Target, a WGR domain-containing protein from Alcaligenaceae: METRTVNGFRVRCAVAADGDRKYRVQVWTRKIGVNAPEKCWTMAGARTFNSQDEAERNCRQLFQGIRGVRYNGEPEYSHN

Starting antibody Fv, with VH and VL each numbered sequentially: VH: QVQLQESGPGLVKPSQTLSLTCSFSGFSLSTRLMGVGWIRQPSGKGLEWLAYIDYDDDKSYNPSLKSRLTISKDTSKNQVSLKITSVTAADTAVYFCARNYDDLFDYWGQGTLVTVSS VL: DIQMTQSTSSLSASVGDRVTITCRASQRINSDVAWYQQKPGKAVKLLIYSANKLQSGVPSRFSGSGSGTDYTLTISSLQQEDFATYFCQQFENMPFTFGQGTKLEIK

This is the structural model for those sequences.
């Protein structure tokens, strides 16, 4: 899985199983250098996908659209 | 004690793939927050971060080189490997591997020189 | 990308001197800066992380400070073993970038 560092946070996007043959995209953020636990974030109105390939494509698109990370670890997404 | 040692080919011809191995001891990539990264120092230049891989198999690459880099690990052998495709003279450098703990490079190897030459 | 600039490429000093090495980021960052010591043919050593936190096992004569764009490494009383090249690194944003280095030489 690919990761990025944004505003002193480690950021990754992952696909997680969400029931039988259903998938959900998650963004995980962790403050660097303080042994903090990861926090999991989902967008408001986030979809469940029936295809792992579709979820992974959405994961990559979402990941590329991350423009910042707020002080509490919440990712900031680009418009569009 | 934490130790890391780089091994590489010494000499590579242009357009070929450079393969490097980091062998380490005194820690495991199964430990939370543990990782290994690669940094290089071209002749007459400063340090350039290339990539790292962590305990959870998450990977990060320098975007300027990402299309040419592949990092991988073998946790049971305490090894991390880096491949750089399509090398040129600009890839001539000393290559370091370093432990990344909690996202900080706290222990480094001594480095291995790789020269790209016809 | 965030550029890290060490404007002084070499610095001469004597044992016992107080030495300050500076590093400037091309944009404001939130103290996500590390300092390293490099000697020829030797493993690089982490000295300072998060601008001002001393790495375990590093002598207390080393300290770091700064905020925003300007960061410094200070050696309060220089020892013979401290003659080396010193690099800053930012870990605020990817790609991680290093300063060009400041070589500390014996006077």
């Amino acid at each position: 899985m690919e990761t990025r560092t944004v505003n002193g946070f480690r950021v990754r996007c992952a696909v997680a199983a969400d029931g039988d043959r259903k998938y959900r995209v998650q963004v995980w953020t962790r403050k660097i250098g303080v042994n903090a636990p990861e926090k999991c974030w989902t967008m408001a109105g986030a979809r469940t996908f029936n295809s792992q390939d579709e979820a992974e494509r959405n994961c990559r698109q979402l990941f590329q659209g991350i423009r910042g990370v707020r002080y509490n670890g919440e990712p900031e997404y680009s418009h569009n | 004690q934490v130790q890391l040692q780089e091994s590489g080919p010494g000499l590579v011809k242009p357009s070929q793939t450079l393969s490097l191995t980091c062998s380490f001891s005194g820690f495991s990539l199964s430990t939370r927050l543990m990782g290994v990264g690669w940094i290089r120092q071209p002749s007459g230049k400063g340090l350039e971060w290339l990539a790292y891989i962590d305990y959870d198999d998450d990977k990060s690459y320098n975007p300027s080189l990402k299309s040419r880099l592949t990092i991988s690990k073998d946790t049971s052998k305490n090894q991390v490997s880096l491949k750089i495709t399509s090398v040129t003279a600009a890839d001539t450098a000393v290559y370091f591997c370093a432990r990344n703990y909690d996202d900080l490079f706290d222990y480094w190897g001594q480095g291995t020189l790789v020269t790209v030459s016809s | 990308d965030i550029q890290m600039t060490q404007s002084t490429s070499s610095l001469s000093a004597s044992v016992g001197d107080r030495v300050t090495i500076t590093c400037r980021a091309s944009q404001r960052i939130n103290s996500d800066v590390a300092w390293y010591q490099q000697k020829p043919g030797k493993a690089v050593k982490l000295l300072i992380y998060s601008a001002n936190k001393l790495q375990s096992g590093v002598p207390s004569r080393f300290s770091g400070s700064g905020s925003g764009t300007d960061y410094t490494l200070t050696i309060s009383s220089l020892q013979q073993e401290d003659f080396a090249t010193y690099f800053c690194q930012q870990f605020e944003n990817m790609p991680f970038t290093f300063g060009q280095g400041t070589k500390l030489e014996i006077k």

All structures, and all verdicts on whether a swap helped or hurt binding, were computed rather than measured.

## Design 1

VH D102E was paired with VL D32F. VH Asp102 had formed a salt bridge with target Arg30 and hydrogen bonds to the Gly33–Asn35 backbone, while VL Asp32 only grazed the target. The modelled interface deteriorated sharply, so the start remained the current lead. No reliable pose emerged; glutamate keeps the charge but may reach too far for that loop.

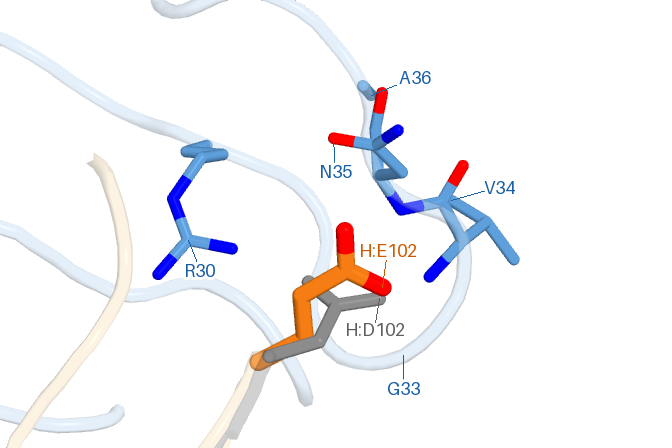
VH D102E overlaid on the earlier pose near target Arg30 and Gly33–Ala36, with the old side chain gray, the new one orange and target residues blue. Only one of the repeated predictions is pictured each time, with dashes for its possible hydrogen bonds; the description keeps to bonds found in a majority of the models.

## Design 2

VH D56R/D103S came with VL F91L/E92F. VH Asp103 had paired with target Arg10 and Arg30, and VH Asp56 brushed Arg12. VL Phe91 lay against target Ile32, and VL Glu92 bonded backbone to backbone with Asn7 and Gly8. The calculation strongly disfavored the set and could not place it reliably. Removing an acid shared by two arginines is a plausible cause.

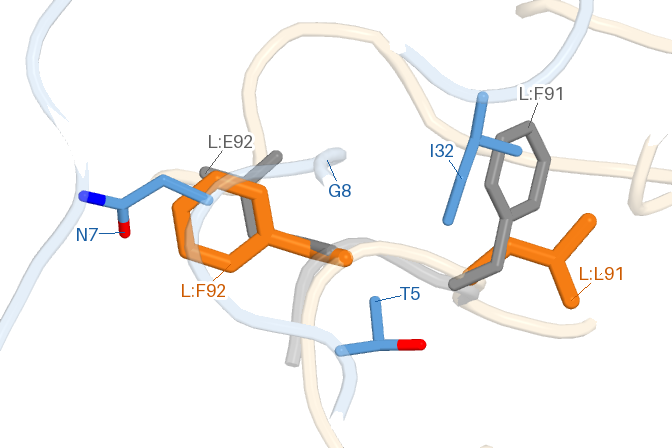
VL F91L/E92F overlaid on the earlier pose near target Asn7, Gly8 and Ile32.

## Design 3

VH L33I/D57E/D58E/S60T made four conservative swaps. In that order, the old residues had contacted target Arg30 and Asn35, Met1 (faintly), Thr3 and Arg12, and Thr3. The modelled interface deteriorated greatly, leaving no dependable pose. Since charges were preserved, side-chain length or branching probably mattered.

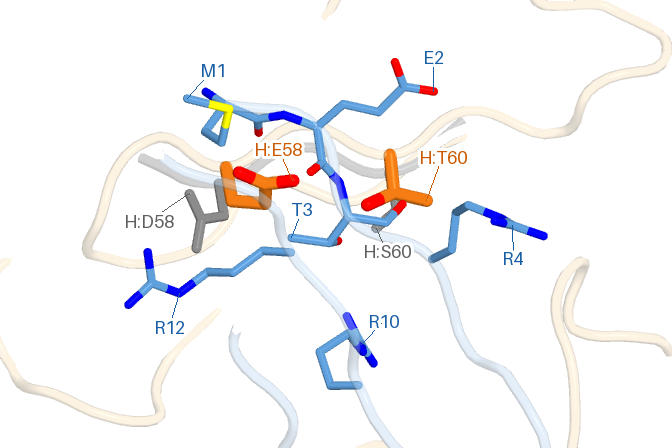
VH D58E/S60T overlaid on the earlier pose near target Met1–Arg4 and Arg12.

## Design 4

VH L33G/D103S was combined with VL F91L/E92F. VH Leu33 had rested on target Arg30 and Asn35; the other three swaps repeated design 2. This version was also heavily disfavored by the calculation. Its placement was uncertain, but glycine and serine presumably gave up both packing and charge pairing.

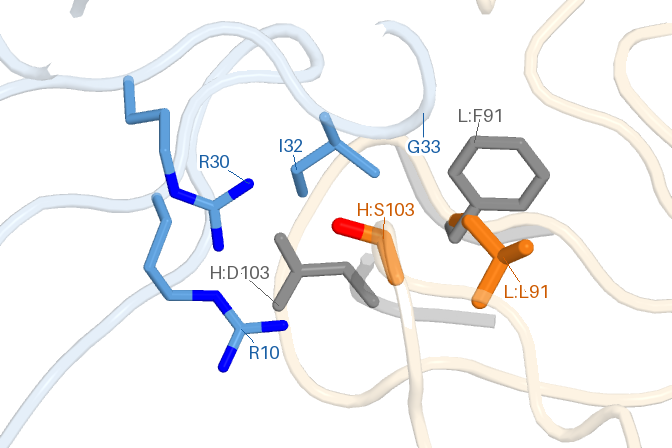
VH D103S and VL F91L overlaid on the earlier pose near target Arg10, Arg30 and Ile32.

## Design 5

VH D56R accompanied VL E92F/N93E/M94T. VH Asp56 had skimmed target Arg12. The VL residues had bonded to the target backbone at Thr5, Asn7 and Gly8, with VL Met94 also covering Arg4 and Thr5. The modelled interface improved, and this became the current lead.

VH Arg56 formed a salt bridge with target Glu38, although it sat against the like-charged Arg12. VL Phe92 kept its backbone bonds, VL Glu93 lost the bond to Asn7, and VL Thr94 added one to Thr5. The added polar contacts may explain the gain. VH D56R and VL E92F had also appeared in design 2, which casts suspicion on that design's other two swaps.

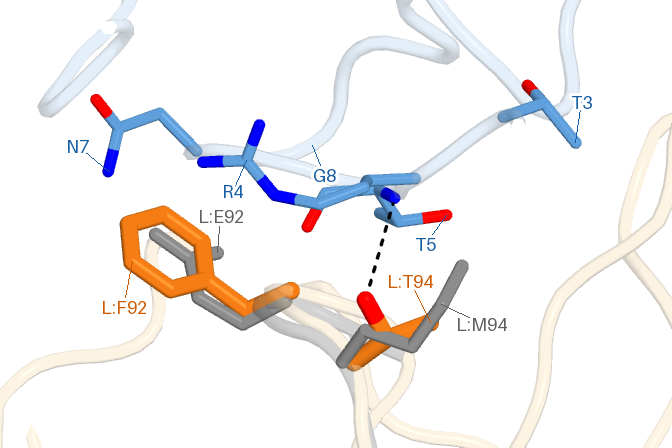
VL E92F/M94T beside target Arg4, Thr5, Asn7 and Gly8.

## Design 6

VH R56K/D103S replaced the partners of target Glu38 and of Arg10 and Arg30, respectively. The calculation strongly disfavored it against the current lead. The antibody moved to a different pose, with VH Ser103 against target Arg70 and VH Lys56 just reaching Tyr77 and Asn80. The lost salt bridges may have anchored the original site.

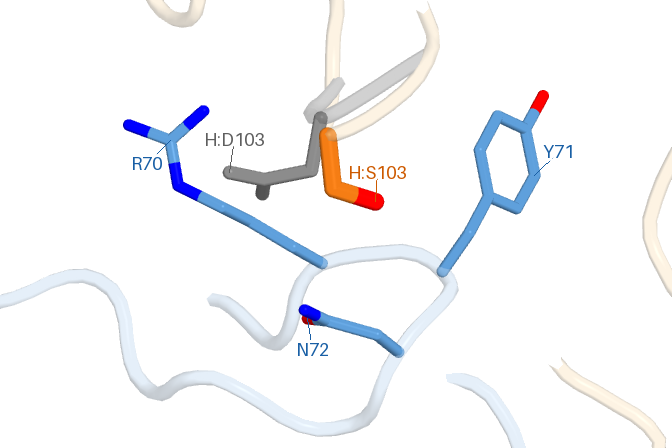
VH D103S near target Arg70–Asn72, with the old binder laid onto the new pose.

## Design 7

VH R56D/D58L joined VL F92S/E93L. In the current lead, these positions met target Arg12 and Glu38, Met1 and Thr3, Asn7 and Gly8, and (marginally) Thr5. A steep deterioration of the modelled interface followed. With no trustworthy pose, contacts could not explain it.

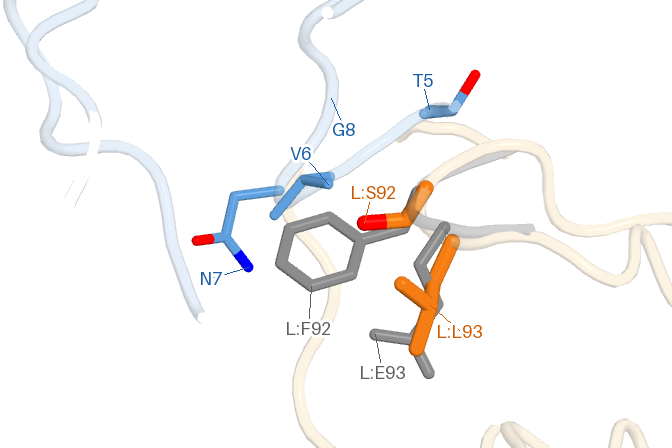
VL F92S/E93L overlaid on the earlier pose near target Thr5–Gly8.

## Design 8

The swaps were VH L33I/Y52K/R56S and VL F92I. VH Tyr52 had lain against target Thr3 and hydrogen-bonded to Arg10; the others' target partners included Arg30, Glu38 and Asn7. The calculation disfavored the combination by a wide margin and settled on no clear pose. A lysine beside target Arg10 may have been repelled.

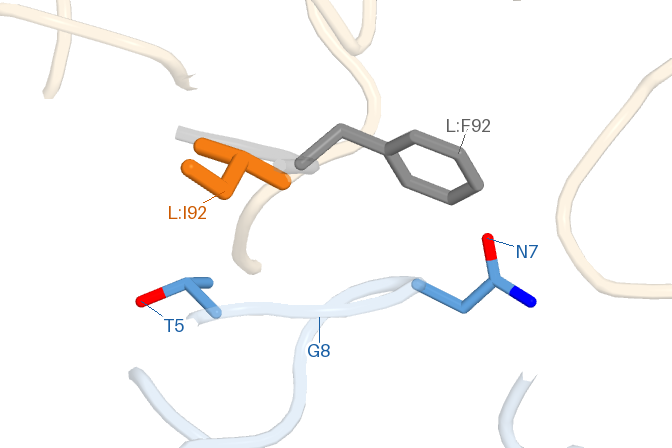
VL F92I beside target Thr5, Asn7 and Gly8.

## Design 9

VH L33V/Y52K/R56Q/D57N altered residues touching target Arg30, Arg10, Glu38 and, lightly, Met1. Again the modelled interface deteriorated severely, with no reliable placement. Sharing VH Y52K with design 8 fits the idea of repulsion, though both designs also changed VH Leu33 and Arg56.

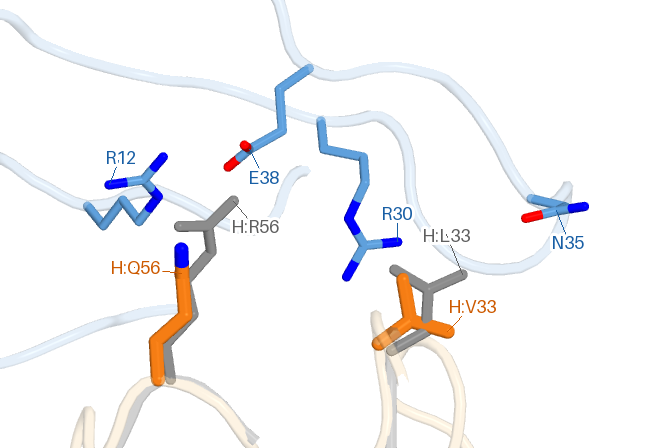
VH L33V/R56Q overlaid on the earlier pose near target Arg12, Arg30, Asn35 and Glu38.

## Design 10

VH R32S/D58E/D103S was tried with VL F91L. VH Arg32 had hydrogen-bonded to target Asn35 and Ala36, VH Asp58 met Met1 and Thr3, and both VH Asp103 and VL Phe91 touched Ile32. The result was strongly disfavored by the calculation. No firm pose was found, but losing the salt bridges of VH Asp103 was again a likely contributor.

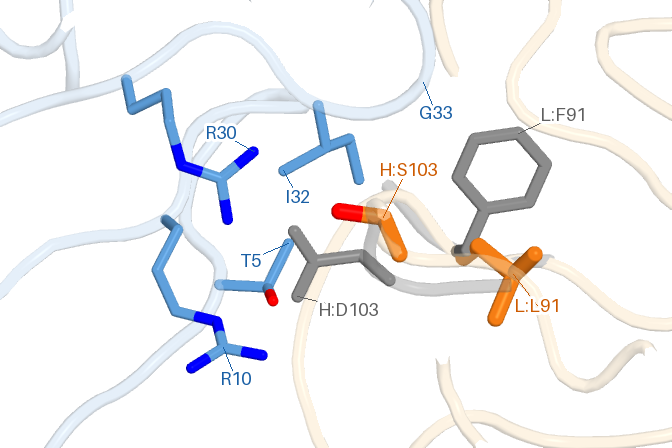
VH D103S and VL F91L overlaid on the earlier pose near target Arg10, Arg30 and Ile32.

## Design 11

VH R56W/D58V came with VL D32Y/E93N. In the current lead, VH Arg56 and VL Asp32 had salt bridges to target Glu38 and Lys31. VH Asp58 contacted Met1 and Thr3, and VL Glu93 scarcely reached Thr5. The calculation favored this design, making it the current lead.

VL Tyr32 packed against target Gly8 and Ile32, VL Phe92 gained packing on Gly8, and VL Asn93 restored the bond to the Asn7 backbone. VH Val58 lay along target Met1–Thr3, while VH Trp56 made no consistent contact. Together, the extra packing and restored bond apparently outweighed two lost salt bridges.

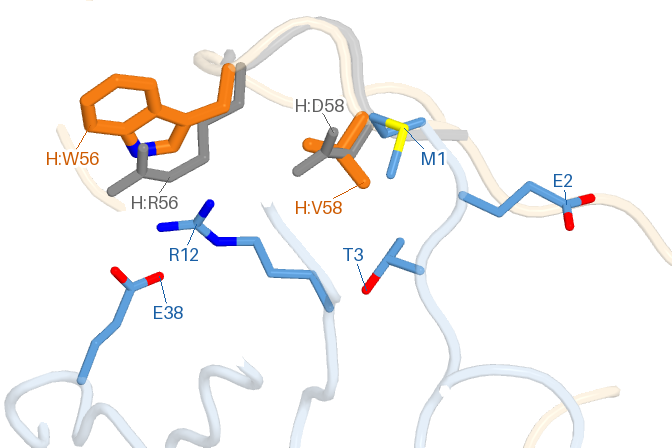
VH R56W/D58V with target Met1–Thr3, Arg12 and Glu38.

## Design 12

VH N100D was paired with VL N93M. VH Asn100 had hardly touched target Arg10, whereas VL Asn93 bonded to the Asn7 backbone. The modelled interface deteriorated markedly. VH Asp100 gained a salt bridge to Arg10, but VL Met93 only brushed target Thr5–Asn7. Either the lost hydrogen bond or too many acids around Arg10 could be responsible.

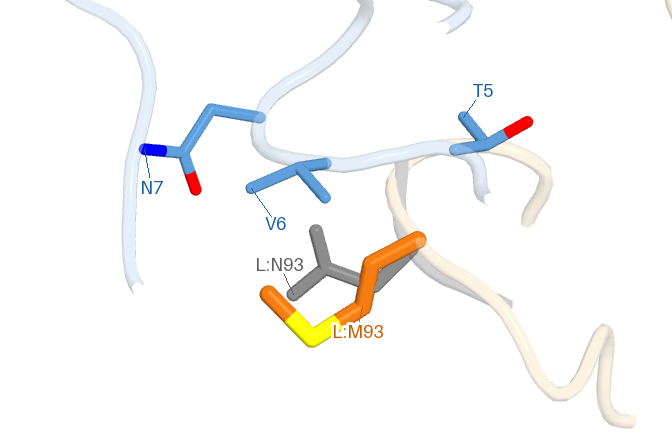
VL N93M beside target Thr5–Asn7.

## Design 13

VH D54Q/Y55N/N100W accompanied VL N93S. VH Asp54 had paired with target Arg10, VH Tyr55 and Asn100 grazed Glu38 and Arg10, and VL Asn93 bonded to Asn7. The calculation heavily disfavored these swaps and gave no credible pose. Removing an acid while adding bulk near target Arg10 may have spoiled the fit.

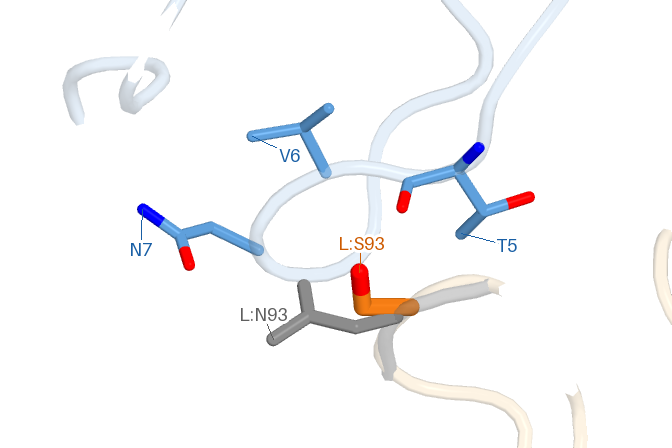
VL N93S overlaid on the earlier pose near target Thr5–Asn7.

## Design 14

VH L33W/D102T joined VL Y32M/F92R. Both VH residues had engaged target Arg30 and Asn35, while the VL aromatics covered Asn7, Gly8 and Ile32. The modelled interface deteriorated substantially.

VH Thr102 kept only a glancing contact with target Gly33. VH Trp33 touched Arg30 and bonded to Asn35, but VH Arg32 lost its bonds to Asn35 and Ala36. VL Met32 reached Gly8 but not Ile32, and VL Arg92 still bonded to Asn7 and Gly8. A looser hold on the target's Ile32–Ala36 loop seems the likeliest reason.

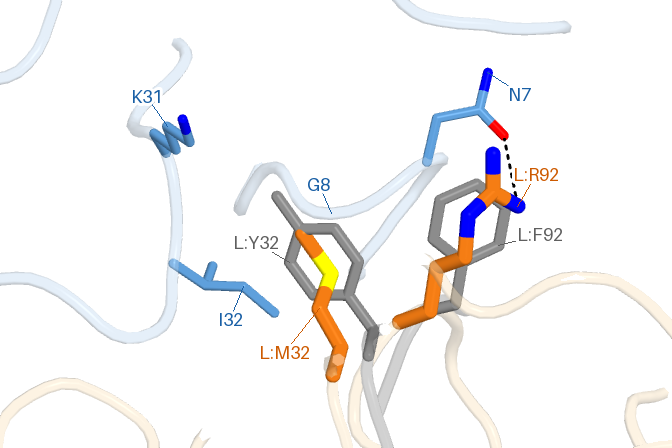
VL Y32M/F92R with target Asn7, Gly8, Lys31 and Ile32.

## Design 15

VH D54S/V58W/S60T/D103G changed two acids paired with target Arg10 and two residues lying against Thr3. It was strongly disfavored by the calculation, with no dependable pose. Stripping Arg10 of its counter-charges probably hurt, and tryptophan may have crowded the target's N-terminus.

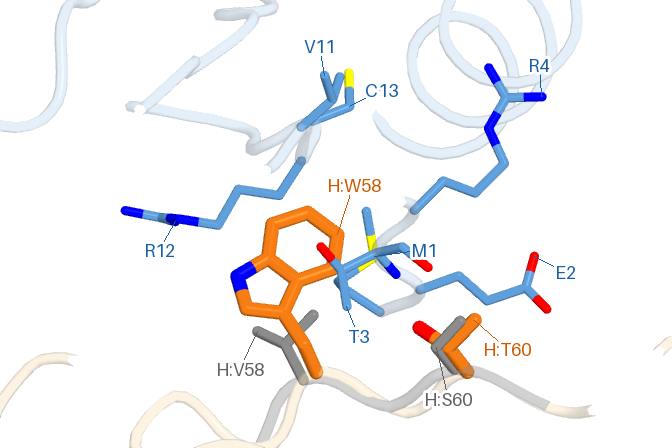
VH V58W/S60T overlaid on the earlier pose near target Met1–Arg4 and Arg12.

## Design 16

VH V58D was combined with VL Y32L. VH Val58 had covered target Met1–Thr3, and VL Tyr32 had covered Gly8 and Ile32. The modelled interface improved, and both swaps were kept.

VH Asp58 packed against target Met1 and Thr3, and VL Leu32 against Ile32. Elsewhere, target Glu38 gained a salt bridge from VH Arg32 and a hydrogen bond from VH Tyr55, and VH Asp102 reached Ile32. The swapped residues gained no partners themselves, so the benefit may have come from a subtle resettling of the interface.

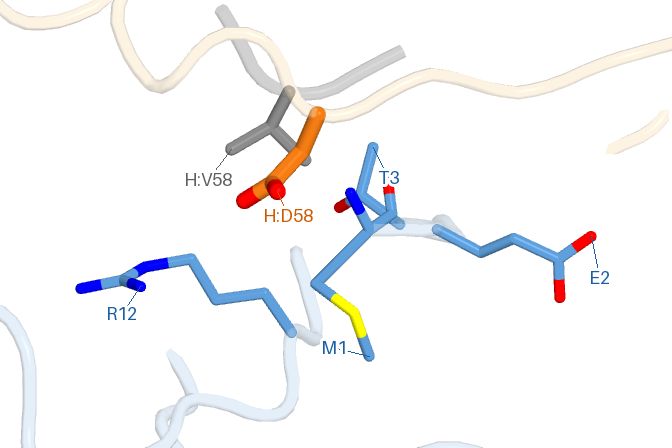
VH V58D beside target Met1–Thr3 and Arg12.

## What the predictions favor

Design 16 ranked best overall, with a modelled interface far better than the start's. Its net changes were VH D56W and VL D32L/E92F/M94T.

Final sequence: VH: QVQLQESGPGLVKPSQTLSLTCSFSGFSLSTRLMGVGWIRQPSGKGLEWLAYIDYWDDKSYNPSLKSRLTISKDTSKNQVSLKITSVTAADTAVYFCARNYDDLFDYWGQGTLVTVSS VL: DIQMTQSTSSLSASVGDRVTITCRASQRINSLVAWYQQKPGKAVKLLIYSANKLQSGVPSRFSGSGSGTDYTLTISSLQQEDFATYFCQQFFNTPFTFGQGTKLEIK

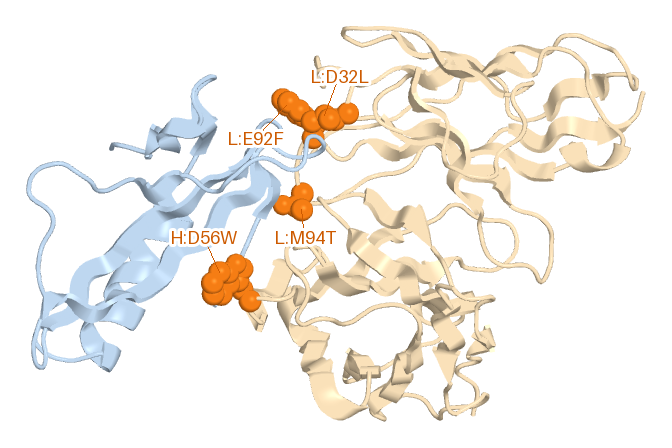
The whole final complex, with the target pale blue, the binder pale orange and side chains that differ from the start as orange spheres.

The predictions favored short acids facing the target's arginines: VH Asp54 and Asp103 at Arg10, supported by VH Tyr52, and VH Asp102 at Arg30 and the adjoining loop backbone. VH Arg32 and Leu33 held the same loop. Target Ile32 suited hydrophobic neighbours, VL Leu32 and Phe91.

The target's N-terminal stretch was held largely through its backbone, by VH Lys59 and Ser60 and by VL 92–94, where the favored combination was phenylalanine, asparagine and threonine. VH 56, VH 58 and VL 32 accepted quite different side chains.

Swaps always came in groups, so individual blame is uncertain. Still, the predictions argued against replacing the three central aspartates, putting lysine at VH 52, or altering VH Leu33, VH Asn100 or VL Phe91. Neither conservative chemistry nor an extra salt bridge guaranteed a better modelled interface.